Engineer: This site, on a GNAT family N-acetyltransferase from the Terrabacteria group, is rich in arginines and other polar residues. A binder has to offer those groups something in exchange for the water they give up.

The target sequence is: MVTLRALSPDDAPALARVYSGASTRHTTGKPLTLDQAHDKIRTALARAAETPRAQWSWGILTDDELIGLIALRRRAPSMGTISYILREDSWDNGYATLAADQVVSIAFTTAGLNRLEAMHHPDNPASGRVLIKAGFTRVGTSDRHTDDGTTVPYQTYALQKP

The starting minibinder, 77 residues long, is: SKEEEVKELLEELYEAAKVDDDVFEKSFRGIMKNTDFSDPKKRKKAVEDVIKLVKDFAELTPKMEKIMKKLEKLVNQ

Folding the sequences together gives this model.
């Protein structure tokens, strides 16, 4: 139903469309320009080339159309984090869960990790449901600063390799 | 000045962490934008908040630990 593939520089226009509208509310806070989308892809490719590999970034595709981004980032030798964003018109189709399931499998096999963590803004409970369906357990909160000087208790989740 | 030196070290720590994450960047920039660094108490709080943020998102390296030690010394004098 969904496929994951590595990003390329040619994906920048599609990625900019993913980072538009409501999808940016709890990520960048504003739409990405094409140049910013290109820079995001460049950074992801550079981190994928590190030794040991620091980041895996995939486009999420349906019917060969890029509708989102999911990333796995190494935080410690055997621990990493997952994050994702979907284009707003692709929400509520189970695509995020399907993508997360694939990344969890890759993380625990090819990437050699044994623990995953993730977080979401408290006003985005749909992301929490995706994480639960992918096998994560809620483990707490972590306060994060915002642009206006307040703090937000991001909801934190973890998943141990079976 | 301590204000300028702390700000410079915080930026150096941010760059050394090499974190590519939207929440990390937004949180760091929010702290930098909204802190009155001329106030020693608020400056100390900002340093503590950034160190916690970096530890939550990045694997610590000797370079990062050295920067953190310098920051802690400056705000605890």
């Amino acid at each position: 139903m969904v496929t994951l593939r590595a990003l390329s520089p040619d994906d920048a226009p599609a990625l900019a469309r993913v980072y538009s509208g409501a999808s940016t509310r709890h990520t960048t806070g504003k739409p990405l320009t094409l140049d910013q989308a290109h820079d995001k892809i460049r950074t992801a490719l550079a981190r994928a080339a590190e030794t040991p590999r620091a980041q895996w970034s995939w486009g999420i595709l349906t019917d060969d159309e890029l509708i989102g981004l999911i990333a796995l980032r190494r935080r410690a030798p055997s621990m990493g984090t997952i994050s994702y964003i979907l284009r707003e018109d692709s929400w509520d189709n189970g695509y995020a869960t399907l993508a997360a399931d694939q990344v969890v499998s890759i993380a625990f096999t090819t990437a050699g990790l044994n623990r995953l963590e993730a977080m979401h803004h408290p006003d985005n409970p749909a992301s929490g449901r995706v994480l639960i369906k992918a096998g994560f357990t809620r483990v707490g909160t972590s306060d994060r600063h915002t642009d206006d000087g307040t703090t937000v208790p991001y909801q934190t989740y973890a998943l141990q390799k079976p | 000045s301590k204000e300028e030196e702390v700000k410079e070290l915080l930026e150096e720590l941010y760059e050394a962490a090499k974190v590519d994450d939207d929440v990390f960047e937004k949180s760091f920039r929010g702290i930098m934008k909204n802190t009155d660094f001329s106030d020693p108490k608020k400056r100390k709080k900002a340093v503590e908040d950034v160190i916690k943020l970096v530890k939550d998102f990045a694997e610590l390296t000797p370079k990062m630990e050295k920067i953190m030690k310098k920051l802690e010394k400056l705000v605890n004098q």

Analyst: Every structure and binding outcome discussed here is a computational prediction, not a measurement. The binder meets the target through its second and third helices and nearby loops. Each design is made from, and compared with, the best so far, called the template.

Engineer: What happens with D20W and K33H together?

Analyst: The design is predicted to bind far worse. In the loop before helix 2, binder Asp20 rests against target Thr43 and hydrogen-bonds to target Gln55 and, through its backbone, Arg73. Binder Lys33 only grazes target Asp147. The variant has no reliable placement. Tryptophan may be too bulky for this polar spot, but the two substitutions cannot be separated.

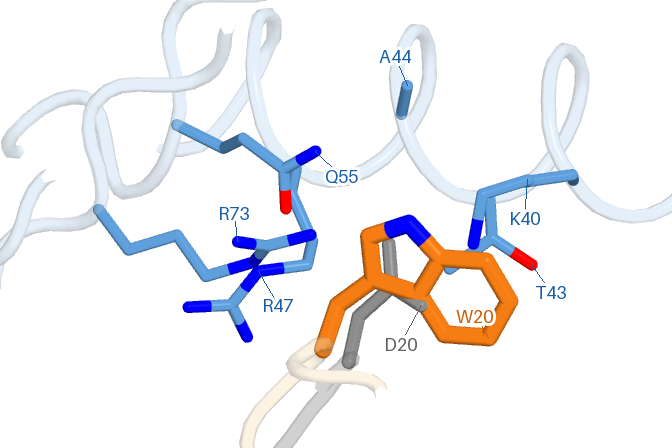
D20W beside target Lys40, Thr43, Ala44, Arg47, Gln55 and Arg73, with the old side chain gray, the new one orange and target residues blue. Each close-up shows one of several predicted models, with close polar atoms joined by dashes; a bond that most other predictions lack is treated as absent in the text.

Engineer: How about L53Q, in helix 3?

Analyst: It is expected to hurt badly. Binder Leu53 lies against target Arg144, and with glutamine no convincing complex emerges. Arginine has a hydrocarbon stem beneath its charged tip, which plausibly suits leucine better than a polar amide.

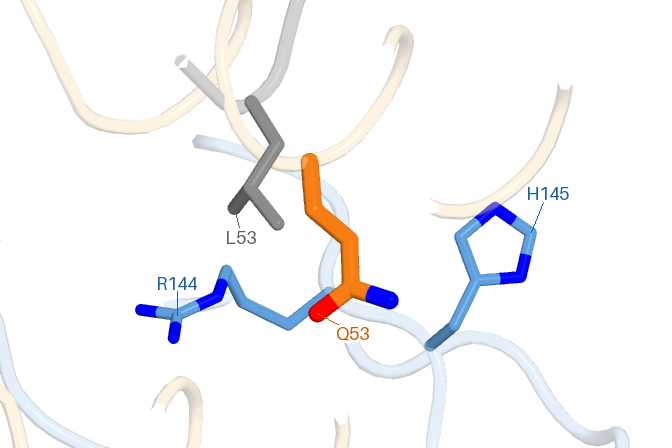
L53Q with target Arg144 and His145.

Engineer: And D56N, on the same helix?

Analyst: The modelled interaction gets much weaker. Binder Asp56 both touches target Arg144 and forms a salt bridge with it, whereas the asparagine variant cannot be placed with confidence. Asparagine keeps nearly the same shape without the charge, so the charge is probably what matters.

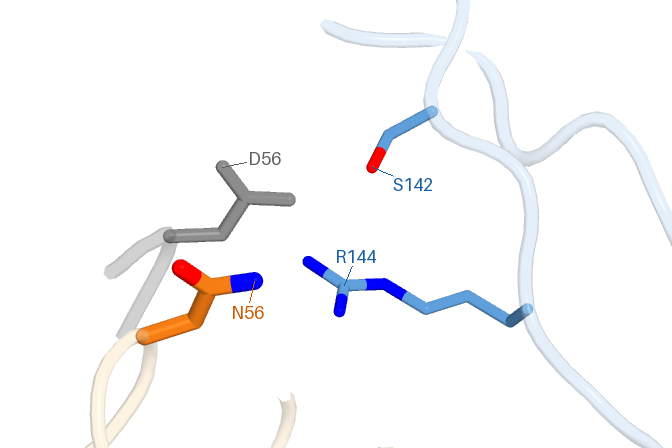
D56N with target Ser142 and Arg144.

Engineer: What comes of pairing N34T with E59D?

Analyst: The modelled interface deteriorates sharply. Binder Asn34, in helix 2, hydrogen-bonds to the backbone of target Asp147 and sits against target Gly149. Binder Glu59, in a loop, only brushes target Arg75, Ala76 and Pro77. The variant's position is uncertain. A short, branched threonine might miss that backbone bond, though either substitution could be responsible.

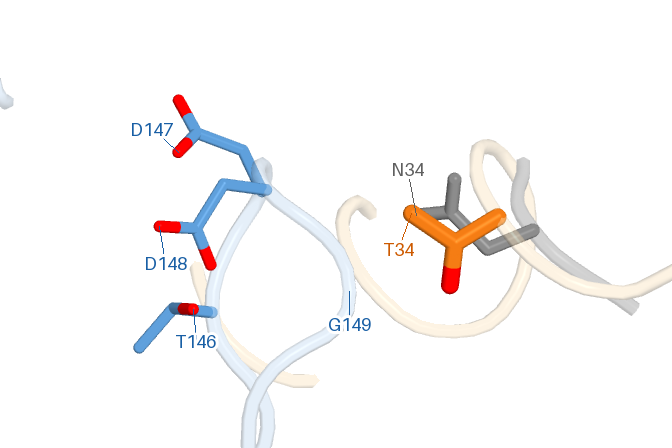
N34T with target Thr146, Asp147, Asp148 and Gly149.

Engineer: Back at binder position 53, what does L53Y do?

Analyst: This design is predicted to bind worse. Leucine's contact with target Arg144 again gives way to an unreliable placement, although the setback is smaller than with glutamine. A compact nonpolar side chain seems to fit this template better than an amide or a large ring.

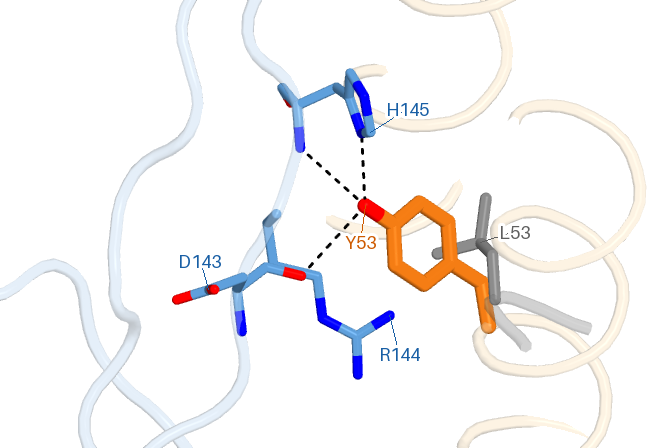
L53Y with target Asp143, Arg144 and His145.

Engineer: What about E59Y alone?

Analyst: The modelled interface improves, and this design becomes the template. Where glutamate hardly reaches the target, binder Tyr59 lies along target Arg74, Arg75, Ala76 and Pro77. Its broad ring probably covers their nonpolar parts more effectively. Elsewhere, binder Lys18 settles against target Arg47.

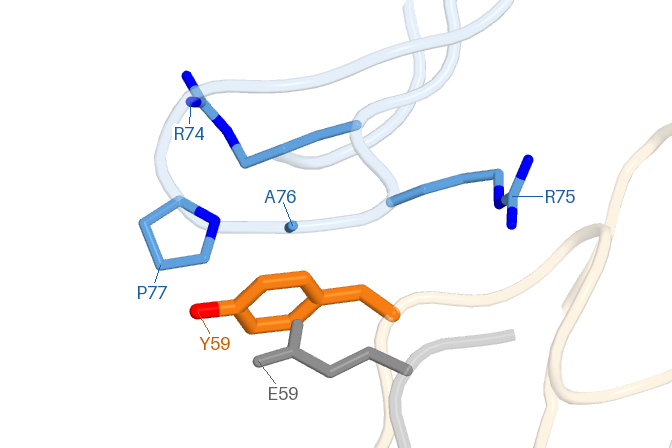
E59Y with target Arg74, Arg75, Ala76 and Pro77.

Engineer: How does I31F fare, in helix 2?

Analyst: It is expected to hurt. Both isoleucine and phenylalanine touch target His145, but binder Asp49 loses its hydrogen bond and packing with that histidine. The larger ring may crowd a target residue that two binder helices share.

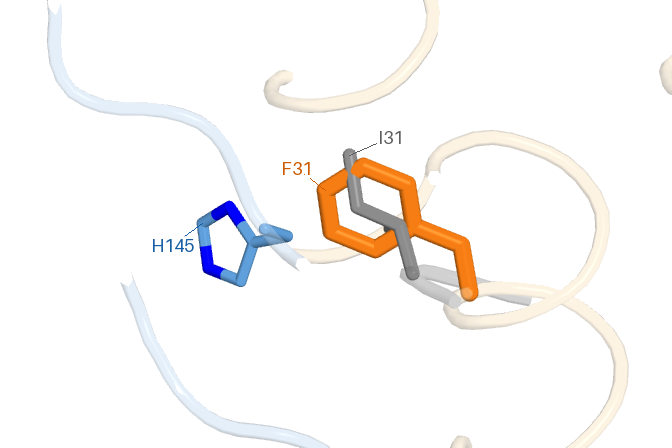
I31F with target His145.

Engineer: And D20P combined with D22Y?

Analyst: Predicted binding is far worse. In the template, binder Asp20 touches target Thr43 and bonds through its backbone to target Gln55. Binder Asp22, in helix 2, has a hydrogen bond, a packing contact and a salt bridge with target Tyr19, Thr27 and Lys40, respectively. No dependable arrangement appears for the variant. Proline restricts the backbone and lacks an amide hydrogen, which could disrupt the loop, but its effect is not isolated.

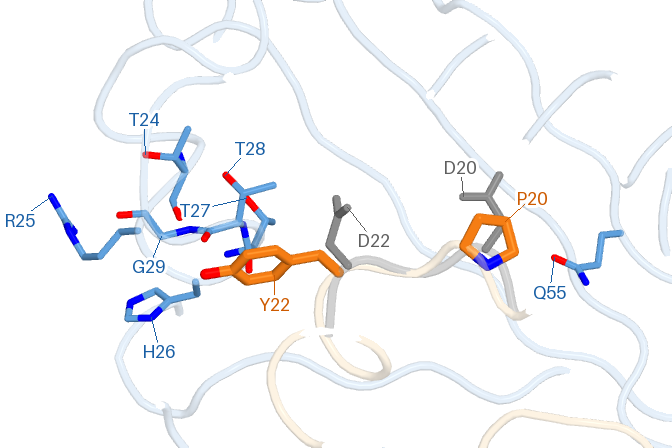
D22Y and D20P, overlaid on the template's pose, with target Thr24, Arg25, His26, Thr27, Thr28, Gly29 and Gln55.

Engineer: What follows from S27D, in helix 2?

Analyst: The modelled interaction gets much stronger, and S27D joins E59Y in the template. Binder Ser27 hydrogen-bonds only to the backbone of target His145. Aspartate keeps that bond, adds one to the histidine side chain, forms a salt bridge with target Arg144 and nestles against both residues. A short carboxylate seems well matched to these adjacent partners. Binder Val23 also gains contact with Arg144 as binder Leu53 loses it, and binder Lys33 pairs with target Asp147.

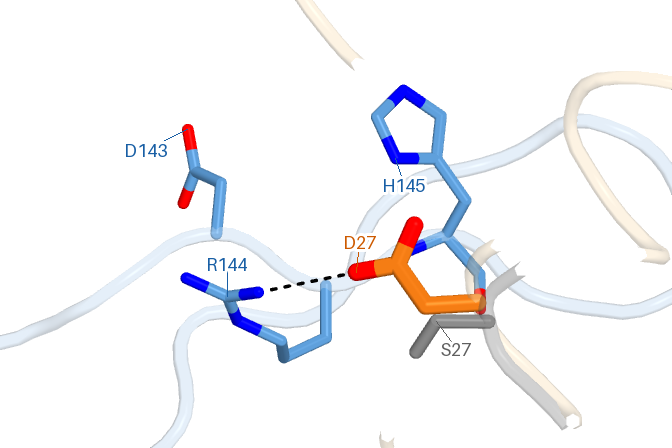
S27D with target Asp143, Arg144 and His145.

Engineer: What does D22W do?

Analyst: Predicted binding is about the same, so the template stays. Aspartate's hydrogen bond to target Tyr19 and salt bridge to target Lys40 are exchanged for a ring lying against target Tyr19, Thr27 and Thr28. Binder Asp20 takes over the pairing with Lys40, which, with the added packing, may offset the loss.

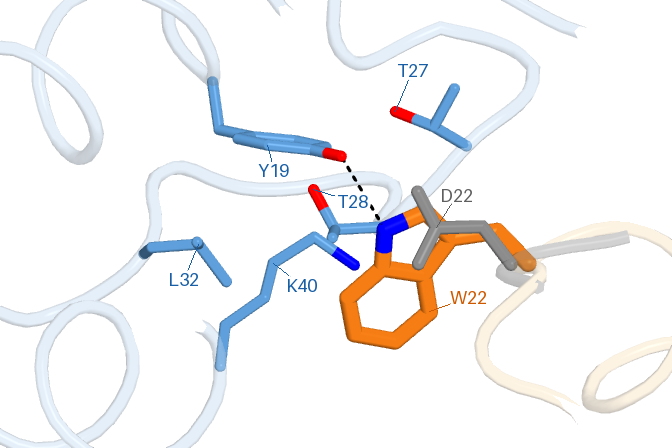
D22W with target Tyr19, Thr27, Thr28, Leu32 and Lys40.

Engineer: How about K18N with I67L?

Analyst: The modelled interaction is essentially unchanged, and neither is kept. Binder Asn18, in the loop, retains lysine's backbone bonds to target Arg47 and Gln55 and adds hydrogen bonds to target Arg47 and Glu50. Binder position 67, in helix 4, has no lasting target contact either way. Binder Asp56 loses its packing against target Arg144, so the extra bonds come with a loss elsewhere.

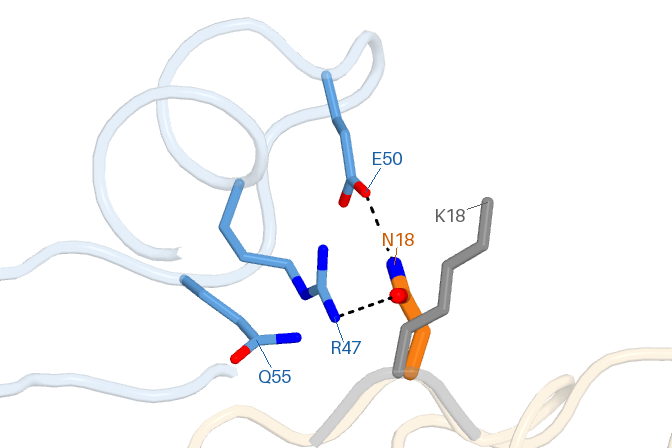
K18N with target Arg47, Glu50 and Gln55.

Engineer: And D21Y, in that same loop?

Analyst: It is expected neither to help nor to hurt, and is not carried forward. Binder Asp21 touches target Arg73 and forms a salt bridge with it, while tyrosine leans on target Arg73 and Ser83. Binder Asp20 replaces binder Asp22 as the partner of target Lys40, and binder Lys26 bonds to the backbone of target Thr27. However, Asp22 loses its bond to target Tyr19, and binder Lys18 its packing against target Arg47. These changes appear to cancel.

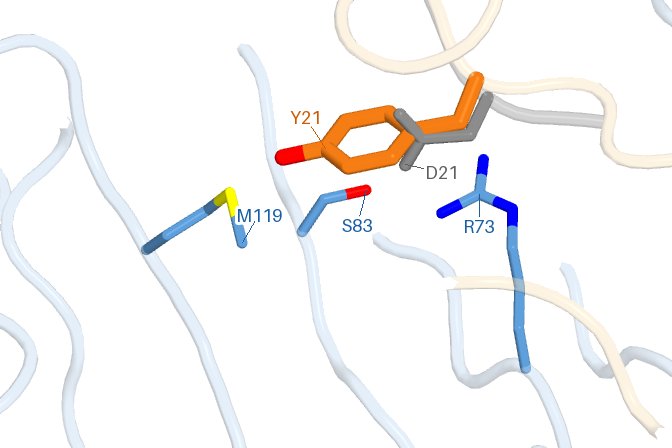
D21Y with target Arg73, Ser83 and Met119.

Engineer: What is the result of K18M plus Y59F?

Analyst: The modelled interface deteriorates. Binder Met18 still holds target Arg47 but lacks the backbone bond to target Gln55. Binder Phe59, without the hydroxyl, keeps target Arg75, Ala76 and Pro77 but loses Arg74. Binder Asp22 and Asp56 also shed contacts, while binder Asp20 and Asp21 gain salt bridges. Neither substitution can be blamed alone.

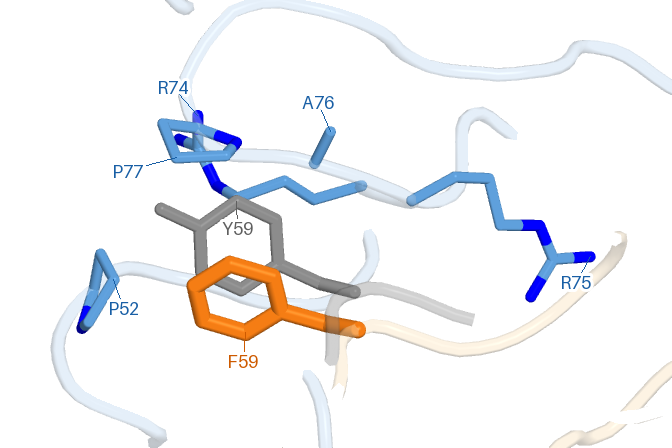
Y59F with target Pro52, Arg74, Arg75, Ala76 and Pro77.

Engineer: What about L10N and E11Y, in helix 1?

Analyst: The pair is predicted to bind better, and both enter the template. Neither position has a steady target contact before or after. Elsewhere, binder Asp22 gains packing against target Tyr19, binder Asn34 meets target Asp148, and the salt bridge to target Asp147 passes from binder Lys33 to binder Arg29. The helices may shift a little, but the contacts do not show how either substitution acts.

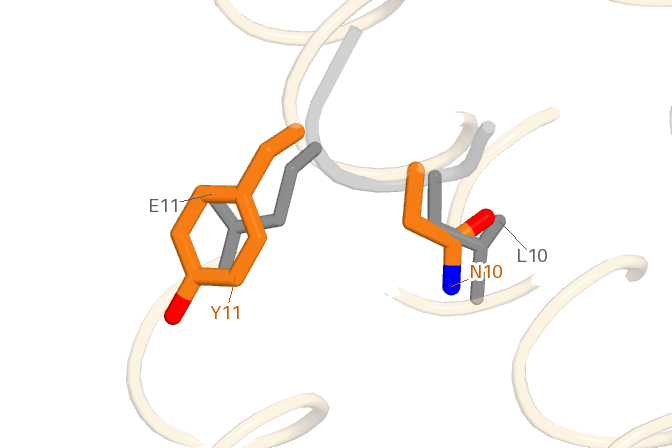
L10N and E11Y, with no target residue near enough to be drawn.

Engineer: How does N34D turn out?

Analyst: It is expected to hurt greatly. Binder Asn34 bonds to the backbone of target Asp147 and touches target Asp148 and Gly149, whereas aspartate merely skims Gly149. Its side chain cannot donate that hydrogen bond, and the two target aspartates probably repel it. Binder Asp22 also loses hold of target Tyr19, though binder Lys26 gains a bond to the backbone of target Thr27.

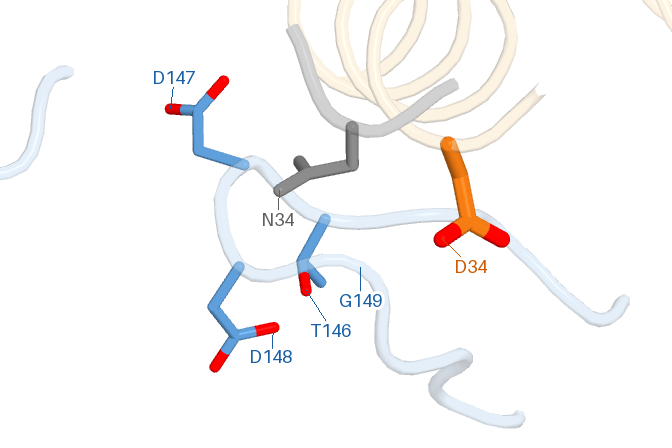
N34D with target Thr146, Asp147, Asp148 and Gly149.

Engineer: And D27E?

Analyst: The modelled interaction gets weaker. Glutamate preserves the salt bridge to target Arg144 and the bond to the backbone of target His145, but misses the histidine side chain. Binder Val23, Arg29 and Asn34 lose contacts too. With the charge unchanged, the extra methylene is the likely cause.

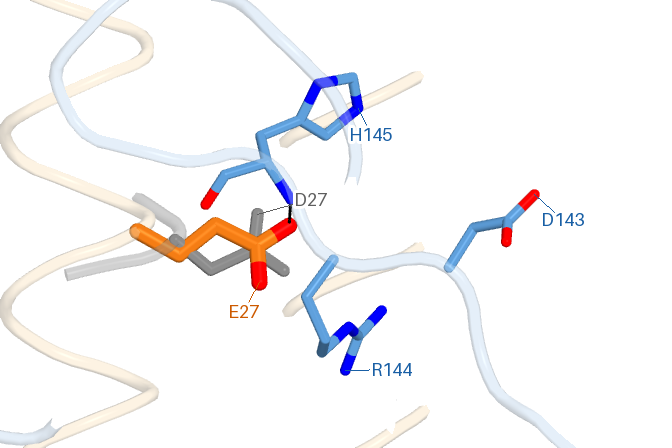
D27E with target Asp143, Arg144 and His145.

Engineer: What happens with D20L?

Analyst: The design is predicted to bind far worse. Binder Asp20 touches target Thr43 and bonds through its backbone to target Gln55, but with leucine the complex has no trustworthy arrangement. This substitution stands alone, and it agrees with the designs containing tryptophan or proline here in suggesting that the loop needs a small polar or acidic residue.

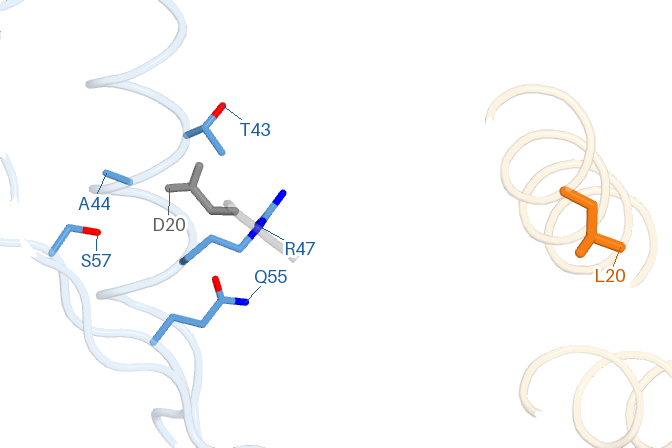
D20L, overlaid on the template's pose, with target Thr43, Ala44, Arg47, Gln55 and Ser57.

Engineer: What does F57S do, in helix 3?

Analyst: The modelled interface deteriorates severely. Binder Phe57 presses its ring against target Met119 and Arg144 and bonds through its backbone to target Arg73. Serine offers only a backbone bond to target Arg75, while binder Lys55 loses its own bond to that residue. Losing the ring's nonpolar surface probably outweighs the relief of binder Lys52 no longer sitting near the like charge of Arg144.

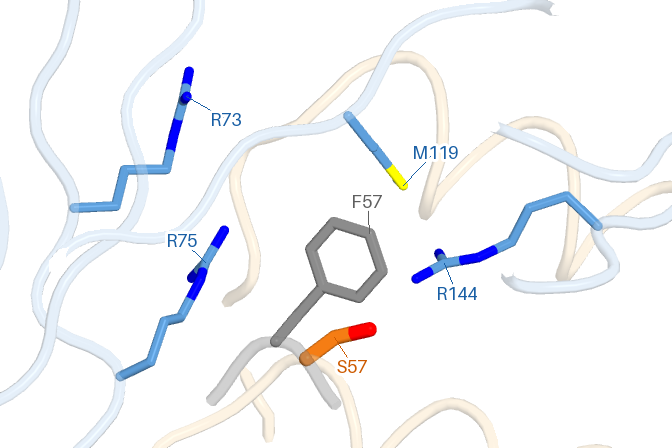
F57S with target Arg73, Arg75, Met119 and Arg144.

Engineer: Which design is best overall?

Analyst: The one carrying L10N, E11Y, S27D and E59Y. It is predicted to bind far better than the start, and its interface is modelled with confidence.

Its sequence is: SKEEEVKELNYELYEAAKVDDDVFEKDFRGIMKNTDFSDPKKRKKAVEDVIKLVKDFAYLTPKMEKIMKKLEKLVNQ

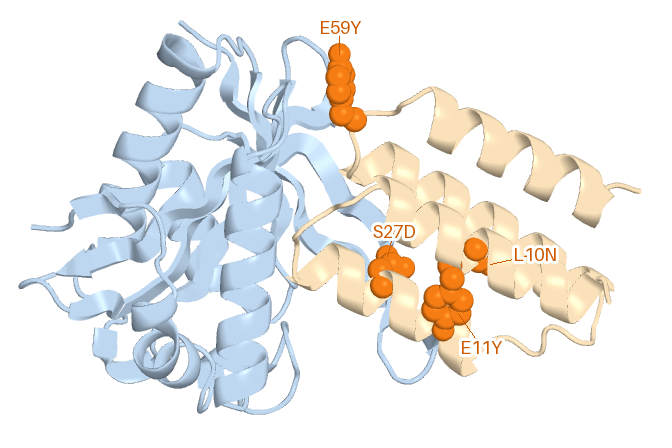
The whole final complex, with the target pale blue, the binder pale orange and the side chains that differ from the start as orange spheres.

Engineer: So what does this target want from a binder?

Analyst: The predictions favor precisely placed acids around target Arg144 and His145: aspartate at binder position 27, ahead of serine or glutamate, and aspartate rather than asparagine at 56. Beside them they favor nonpolar support from binder Phe57, Ile31 and, at least in the starting design, Leu53. At the target's acidic Asp147 loop, they prefer a neutral hydrogen-bond donor, binder Asn34. They also favor binder Asp20 near target Thr43 and Gln55, and binder Tyr59 along target Arg75 to Pro77. Binder Asn10 and Tyr11 are expected to help as a pair, for unclear reasons.

Binder positions 21 and 22 each accept an aromatic ring without a predicted gain. The changes to avoid in the binder are a hydrophobic residue at 20, a larger ring-bearing one at 31, a negative charge at 34, and removal of the charge at 56 or the ring at 57.